# Shaping a minibinder against arsenate reductase

The starting design is a helical minibinder of 85 residues, and its target is an arsenate reductase from Flammeovirgaceae. All structures and effects on binding described here are computed, and none has been measured.

Target: MKNEILFVYNSNKHEDKKALGYVKTMQHHKVKEFDVQKDIFTELQLLEIAQKLGASPEILMDKTSDIFKQNFKGKDLSTSDIPTVLRENTDLISTPILIYHDRAKILASGYELIKDDMDEKHIKVKDSVSDGEK

Starting design: MSEILKKLQSIGEELIEAVANGNADLAEEIEELSESISDDHKDDDAVVVFAGNIQLKARVGLEYFTADELREKIEAALKVALELE

Computed backbone of the complex, before any changes:
């Protein structure tokens, strides 16, 4: 669909569920939900998300997570291993991710959603999600 | 509608008044209360959605919302929460 947002989140993360609640109140777009705890990304899908973020797959590893710090910090992972590791360790995936057409953004907080929504309403129509990483 | 959602609806009305009056102290109290309610009901998706919406809006509300915009957004959040009940 042309106005569809894909919202990738982790239902075990309370802050992701709060952000999902806000996204579902946005009336400008249809929201498709992807809960990483209930659905499984293919390795190709994870690579496509990284491409939309404009980065290598390492951007999808949440380096602030306990699982990263306990199990992966200081280890040599090849870029080709990262999609497999993410599929095997869903709490490691950097969520939430907002995906719109050919762009994606990892949200640091729900405040980014509110700021973008209000800016679009008051100033200009934006193309979609801000992708300030690229 | 559950008693917790009714309580949150009243809290949402208080936030609208806080924004209308520029009452930053009340908005901060509402943010903390909404966060506590959502944290205490993590398994209740309707409560998490509505309380989380109020919490997020309370944190930035004076900066980013008029009272009329906030009323519209809070009403939309309640509608989403009721669909999850």
């Amino acid at each position: 669909m042309k106005n569809e947002i894909l919202f990738v989140y982790n239902s075990n993360k309370h802050e992701d569920k709060k952000a999902l609640g806000y996204v579902k109140t946005m009336q400008h777009h249809k929201v498709k939900e992807f809960d990483v705890q209930k659905d499984i990304f293919t390795e190709l899908q994870l690579l496509e998300i990284a491409q939309k973020l404009g980065a290598s797959p390492e951007i999808l590893m949440d380096k602030t997570s306990d699982i990263f710090k306990q199990n992966f910090k200081g280890k040599d992972l090849s870029t080709s291993d990262i999609p497999t590791v993410l599929r095997e360790n869903t709490d490691l995936i950097s969520t939430p991710i907002l995906i719109y057409h050919d762009r994606a953004k990892i949200l640091a907080s729900g405040y980014e959603l509110i700021k973008d929504d209000m800016d679009e309403k008051h100033i200009k129509v934006k193309d979609s999600v801000s992708d300030g990483e690229k | 509608m559950s008693e917790i959602l009714k309580k949150l609806q009243s809290i949402g009305e208080e936030l609208i008044e806080a924004v209308a009056n520029g009452n930053a102290d009340l908005a901060e109290e509402i943010e903390e209360l909404s966060e506590s309610i959502s944290d205490d009901h993590k398994d209740d998706d309707a409560v998490v959605v509505f309380a989380g919406n109020i919490q997020l809006k309370a944190r930035v509300g004076l900066e980013y919302f008029t009272a009329d915009e906030l009323r519209e957004k809070i009403e939309a959040a309640l509608k989403v929460a009721l669909e999850l009940e």

The binder's helix 3 lies across two stretches of the target, one running from His14 to Gly21 and the other including Gly110, Tyr111 and Ile114. Helix 2 hydrogen-bonds to the target's His14, the loop after helix 3 rests near the target's Met118, and helix 4 reaches the target's Lys24 and Thr25.

Each variant makes two replacements in the reference, the best design up to that point. Replacements are always in the binder, and the residues they contact belong to the target.

## Helix 3 and its flanks

What do Asp45Asn and Asn53Val do to the starting design? Both lie in helix 3, where Asp45 grazes Lys17 and Asn53 hydrogen-bonds to the backbone of Gly21. The variant ranks worse and cannot be placed reliably on the target. Losing a negative charge near a lysine may matter, as may putting a short, branched side chain at 53.

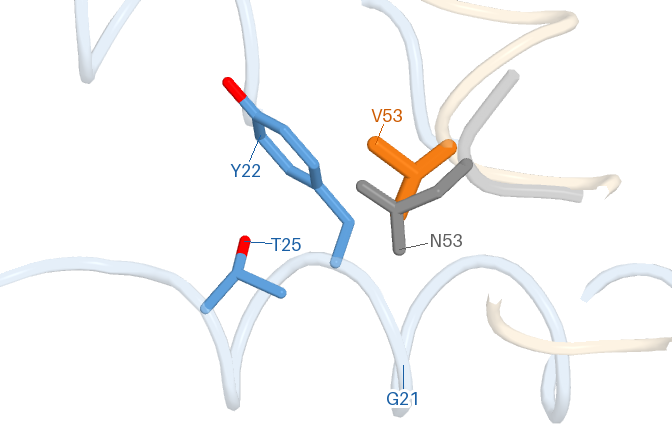
Asn53Val beside target Gly21, Tyr22 and Thr25, with the old side chain gray, the new one orange and target residues blue. In every panel, a dashed line is a polar contact in that particular model; the text counts only contacts that most of the models share.

How does the design respond to Tyr64Asp and Val80Asn? Tyr64, in the loop, leans on Lys115 and Met118, while Val80 in helix 4 meets Lys24 and Thr25. This pair is expected to reduce affinity greatly, and the binding arrangement becomes uncertain. Both replacements put small polar groups in place of hydrophobic surface, which probably costs packing.

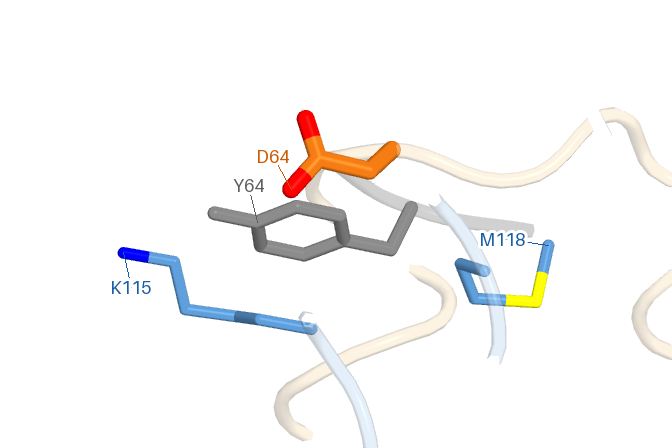
Tyr64Asp laid onto the earlier design's pose, with target Lys115 and Met118.

What follows from Gln55Glu with Glu72Pro? Gln55 in helix 3 hydrogen-bonds to Lys18, and Glu72 in helix 4 only brushes Gln27 and Lys121. The variant ranks about level with the reference. Glu55 forms a salt bridge with Lys18, but Pro72 has no lasting contact and the binder's Asn53 loses its hydrogen bond. Gains and losses may cancel.

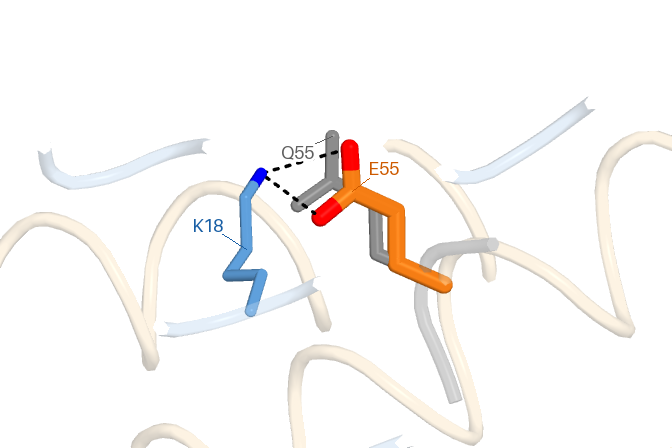
Gln55Glu with target Lys18.

Where do Asp39Leu and Leu56Met leave the design? Asp39 in helix 2 hydrogen-bonds to His14, and Leu56 in helix 3 sits against Gly110, Tyr111 and Ile114. The variant is expected to be a stronger binder and becomes the reference. Leu39 now lies against His14, while Met56 keeps the old contacts and adds Lys18 and Tyr22. Methionine's flexible length seems suited to spanning both target stretches, though either replacement could supply the gain.

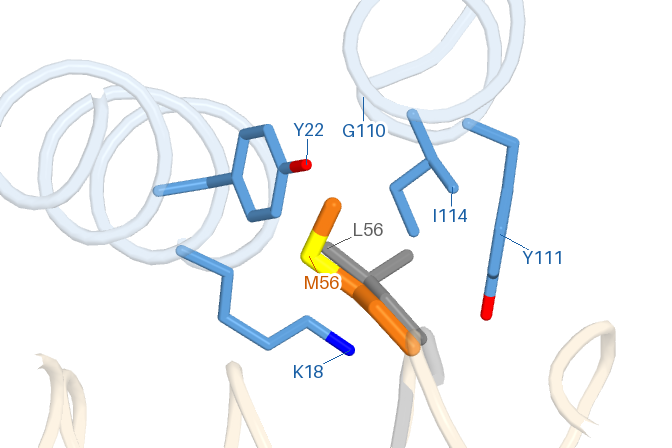
Leu56Met among target Lys18, Tyr22, Gly110, Tyr111 and Ile114.

What about Ser38Leu and Val60Phe? Ser38 in helix 2 hydrogen-bonds to His14, and Val60 in helix 3 touches Ile114. Predicted affinity is essentially unchanged, so the reference stays. Phe60 reaches both Tyr111 and Ile114, but Leu38 only skims His14 and Lys18, and the binder's Leu39 and Val48 slip off His14. Better packing at one end may be offset at the other.

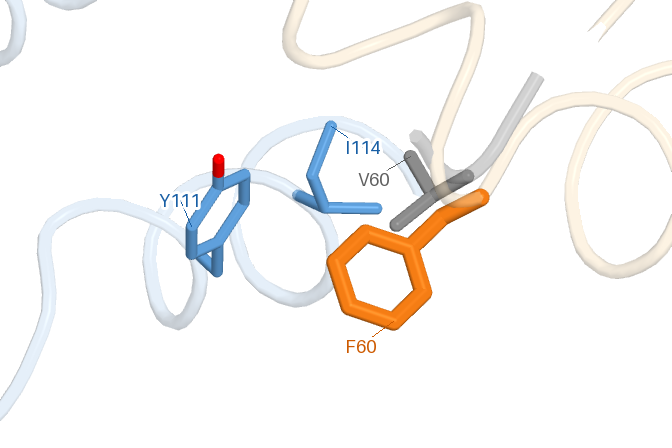
Val60Phe with target Tyr111 and Ile114.

How do Val49Thr and Tyr64Arg fare? Val49 in helix 3 covers Gly21, and Tyr64 in the loop now rests on Met118. The variant comes out ahead in the prediction, and both replacements are carried forward. Thr49 keeps the Gly21 contact, while Arg64 hydrogen-bonds to the backbone of Ile114 and forms a salt bridge with Asp117. These polar links are a plausible source of the gain, although arginine is not tested alone.

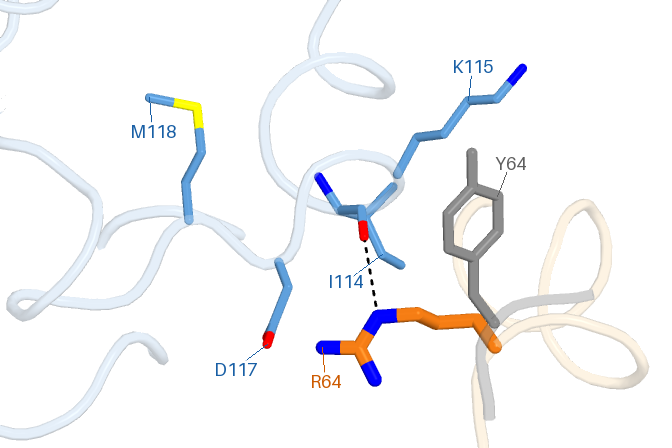
Tyr64Arg with target Ile114, Lys115, Asp117 and Met118.

## The surface around Tyr22 and Thr25

What happens with Asn53Met and Ala76Ile? Asn53 bonds to the Gly21 backbone and touches Tyr22, while Ala76 in helix 4 has no consistent partner. The pair is expected to enhance affinity, making this the new reference. Met53 gives up the hydrogen bond but stays against Tyr22, and Ile76 reaches Thr25 and Gln27. The binder's Lys73 also gains contacts with Tyr22 and the Thr25 backbone, so helix 4 appears to be seated more snugly.

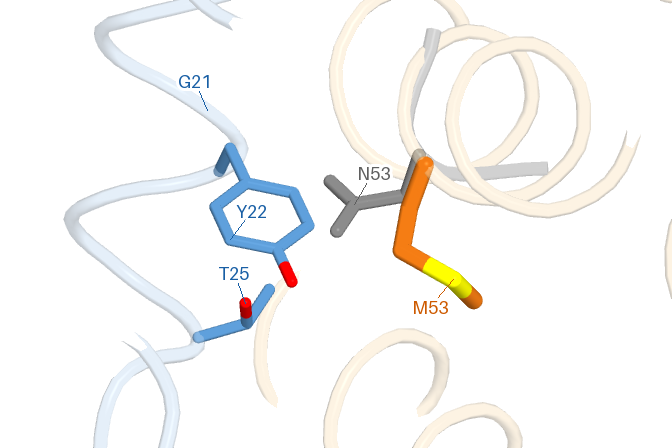
Asn53Met with target Gly21, Tyr22 and Thr25.

What is the effect of Met56Gln with Arg64Tyr? Met56 nestles among Tyr22, Gly110, Tyr111 and Ile114, and Arg64 holds the Ile114 backbone. The variant ranks far worse, with no dependable placement on the target. Tyrosine at 64 is compatible with the starting interface, which casts suspicion on a polar amide in the largely hydrophobic site at 56. Losing arginine may contribute too.

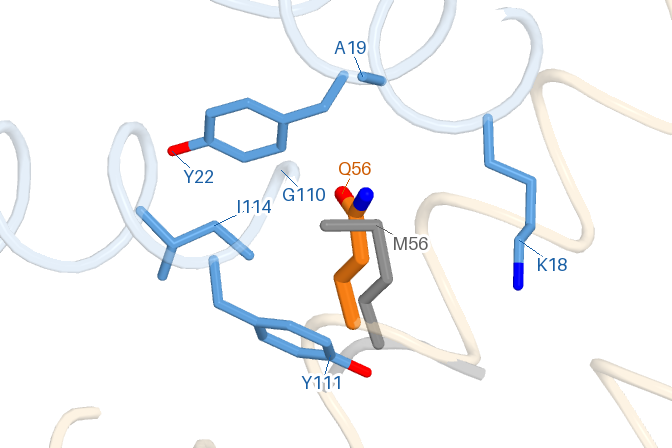
Met56Gln with target Lys18, Ala19, Tyr22, Gly110, Tyr111 and Ile114.

How does Gln55Glu behave alongside Lys79Arg? Gln55 bonds to Lys18, whereas Lys79 in helix 4 makes no regular contact. The design comes out behind in the prediction. Glu55 again forms its salt bridge and Arg79 finds no partner, but the binder's Lys73 lets go of Tyr22 and Thr25. That loss may outweigh the new charge pair.

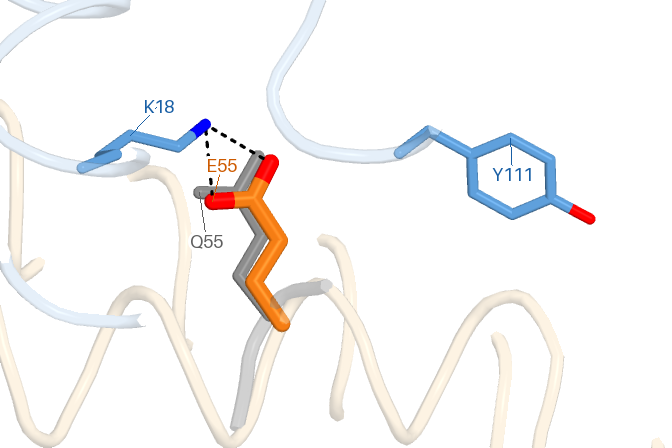
Gln55Glu with target Lys18 and Tyr111.

What comes of Met53Asn and Glu75Asp? Met53 lies against Tyr22, and Glu75 in helix 4 has no stable target contact. The ranking hardly moves, and the reference is kept. Asn53 recovers its bond to the Gly21 backbone, Asp75 stays unengaged, and the binder's Lys73 loses some contacts. Position 53 seems to accept either residue, which hints that Ile76 matters more in the earlier gain.

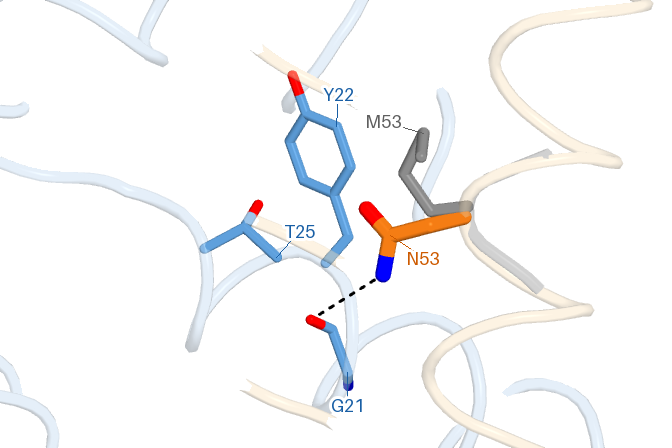
Met53Asn with target Gly21, Tyr22 and Thr25.

How do Met56Leu and Lys73Glu compare with the reference? Met56 spans Tyr22 and the Gly110 to Ile114 patch. Lys73 in helix 4 touches Tyr22, hydrogen-bonds to Thr25 and forms a salt bridge with Asp119. The variant is expected to be a much weaker binder. Leu56 no longer reaches Tyr22, and Glu73 keeps none of lysine's contacts. Leucine serves in the starting design, so the charge reversal near Asp119 is probably the larger cost.

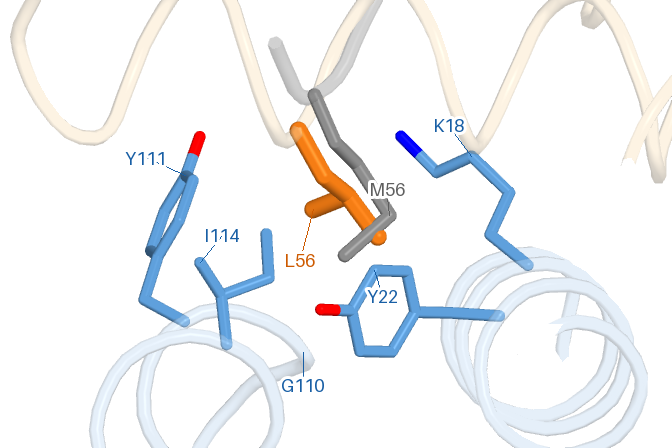
Met56Leu with target Lys18, Tyr22, Gly110, Tyr111 and Ile114.

What results from Gln55Glu with Ile76Leu? Gln55 bonds to Lys18, and Ile76 rests on Thr25 and Gln27. The variant falls far behind in the prediction. Glu55 pairs with Lys18, but Leu76 retains only Thr25, and the binder's Met53 and Lys73 both leave Tyr22. Isoleucine's shape may help seat helix 4, though the glutamate could share responsibility.

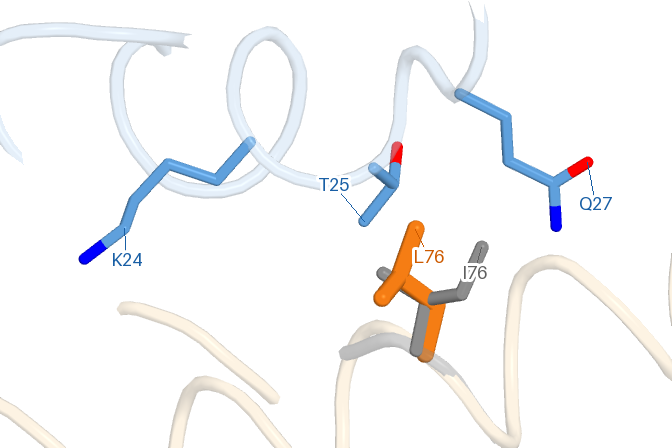
Ile76Leu with target Lys24, Thr25 and Gln27, the old binder laid onto the new pose.

## The His14 edge and the central patch

What do Leu39Ile and Lys42Glu change? Leu39 lies against His14, and Lys42, in the loop after helix 2, makes a backbone hydrogen bond to Lys17. They are expected to reduce affinity sharply. Glu42 preserves that bond, but Ile39 loses His14, and the binder's Met53 and Lys73 come away from Tyr22. A different fit at this edge may shift the whole binder.

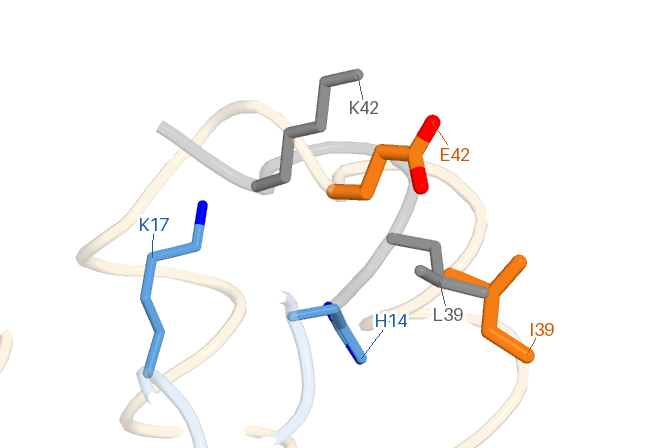
Leu39Ile and Lys42Glu with target His14 and Lys17.

How does the interface take Gln55Leu and Arg64Met? Gln55 hydrogen-bonds to Lys18, and Arg64 to the Ile114 backbone. The variant ranks much worse, and its position on the target is unresolved. Neither new side chain can make the old hydrogen bond, so losing two polar anchors together is a likely explanation.

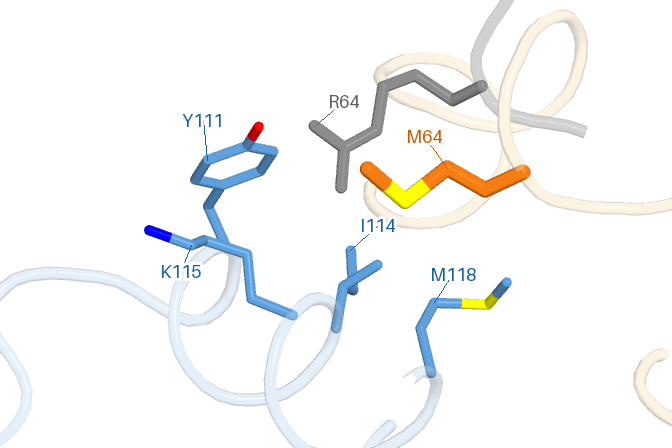
Arg64Met with target Tyr111, Ile114, Lys115 and Met118.

What happens under Leu39Tyr and Lys42Ser? Leu39 contacts His14, while the backbone of Lys42 bonds to Lys17. A far weaker binder is expected. Tyr39 keeps His14 and adds a hydrogen bond to Glu15, and Ser42 keeps the backbone bond, so the local contacts do not explain the drop. Farther away, the binder's Lys73 again loses Tyr22 and Thr25.

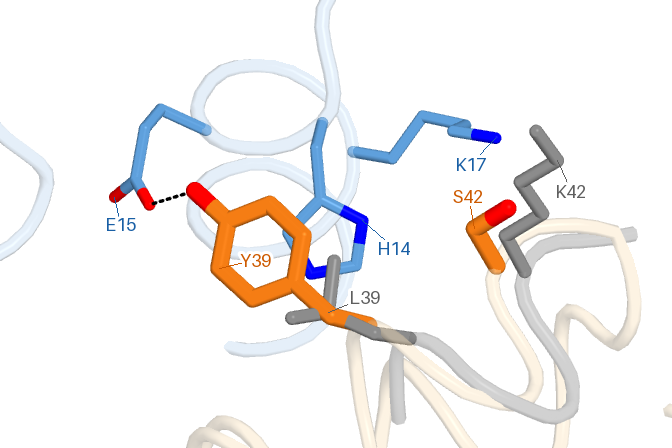
Leu39Tyr and Lys42Ser with target His14, Glu15 and Lys17.

Where do Met56Trp and Lys73Ile rank? Met56 occupies the site between Tyr22 and Ile114, and Lys73 links Tyr22, Thr25 and Asp119. Together they rank far worse than the reference. Trp56 keeps methionine's partners and adds Lys18 and Ala19, but Ile73 has no persistent contact. The extra packing apparently cannot make up for the lysine, or the large ring itself crowds the site.

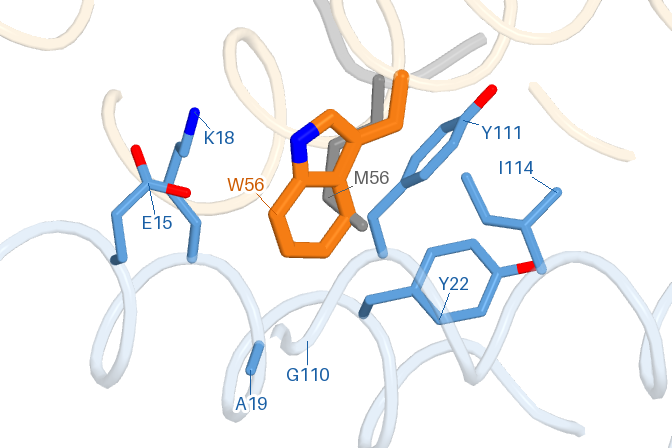
Met56Trp with target Glu15, Lys18, Ala19, Tyr22, Gly110, Tyr111 and Ile114.

## Around Lys18 and Lys24

What do the neighboring replacements Gln55Trp and Met56Val bring? Gln55 bonds to Lys18, and Met56 touches Tyr22, Gly110, Tyr111 and Ile114. The design comes out far behind in the prediction, without a trustworthy bound arrangement. Valine is probably too short to fill the site, while tryptophan puts bulk where an amide meets the lysine.

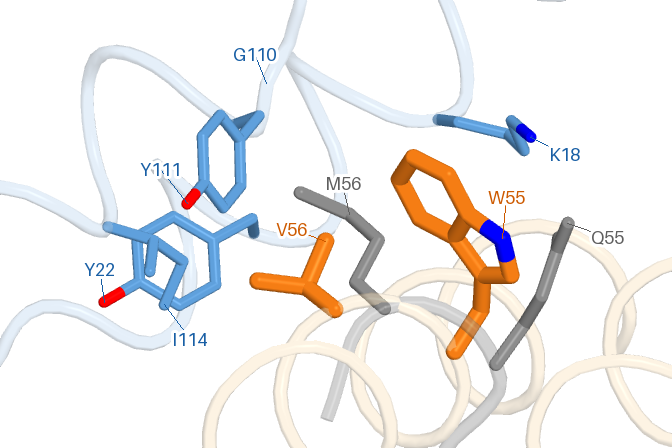
Gln55Trp and Met56Val with target Lys18, Tyr22, Gly110, Tyr111 and Ile114.

How do Lys42Tyr and Met56Arg turn out? Lys42 contacts Lys17 through its backbone, and Met56 sits in the central hydrophobic patch. The pair is expected to reduce affinity substantially, and no clear binding mode emerges. Arginine would bring positive charge into that patch, close to Lys18, which seems unfavorable. Tyrosine's share is unknown.

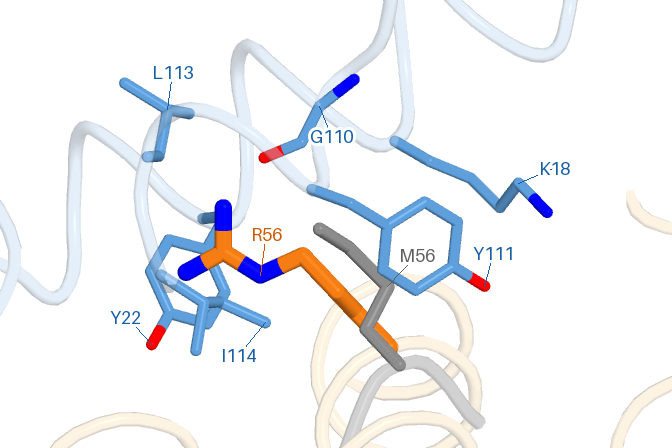
Met56Arg laid onto the earlier design's pose, with target Lys18, Tyr22, Gly110, Tyr111, Leu113 and Ile114.

What does Gln55Glu do in company with Val80Leu? Gln55 bonds to Lys18, and Val80 sits against Lys24 and Thr25. This variant is expected to be a much weaker binder. Glu55 makes its salt bridge, but Leu80 touches only Lys24, and the binder's Met53 and Lys73 lose Tyr22. The longer leucine may displace helix 4, although the glutamate cannot be ruled out.

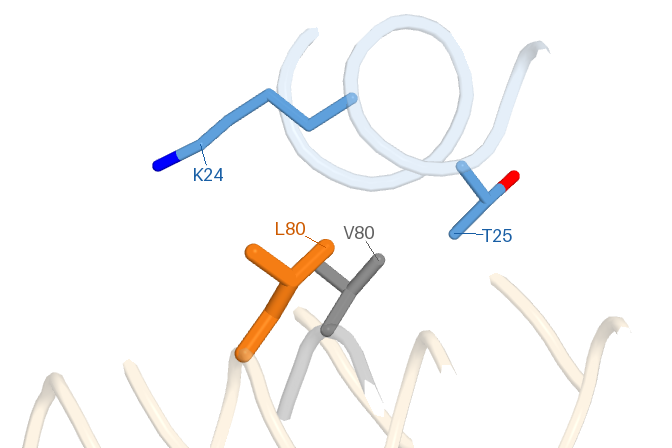
Val80Leu with target Lys24 and Thr25.

## What this target wants

The best design overall carries Asp39Leu, Val49Thr, Asn53Met, Leu56Met, Tyr64Arg and Ala76Ile. It ranks far better than the starting design, and its interface is predicted with confidence.

Final design: MSEILKKLQSIGEELIEAVANGNADLAEEIEELSESISLDHKDDDAVVTFAGMIQMKARVGLERFTADELREKIEIALKVALELE

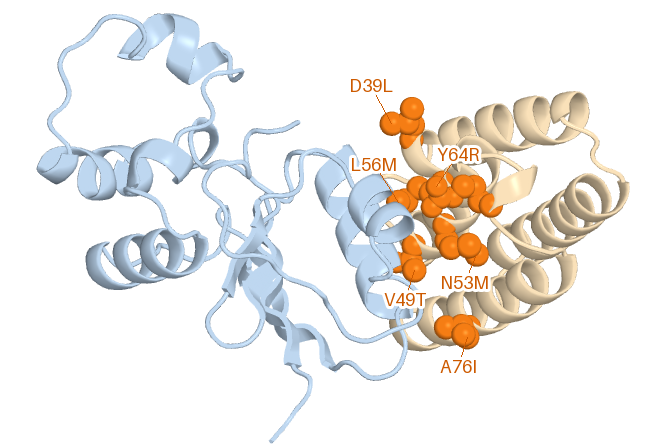
The whole final complex, with the target pale blue, the binder pale orange and side chains that differ from the start as orange spheres.

Because replacements come in pairs, preferences at single positions remain inferences. At the center, the predictions favor a flexible hydrophobic side chain at binder position 56, with methionine reaching from the target's Tyr22 to Ile114. The binder's Arg59 and Val60 cover the target's Tyr111, and Lys57 links Tyr22 with Asp119. Position 53 accepts methionine or asparagine.

On helix 4, they favor lysine at 73 for the target's Tyr22, Thr25 and Asp119, with the compact, branched Ile76 and Val80 flanking Thr25. Elsewhere they favor leucine at 39 against His14, a small residue at 49 over Gly21, glutamine at 55 for Lys18, and arginine at 64 for the Ile114 backbone.

The predictions argue against polar, charged or short side chains at 56, against replacing Lys73, and against leucine at 76 or 80. Glutamate at 55 gains a salt bridge, yet no variant carrying it ranks better. A new local contact appears to be worth little if the binder loosens its hold on the target's Tyr22 and Thr25.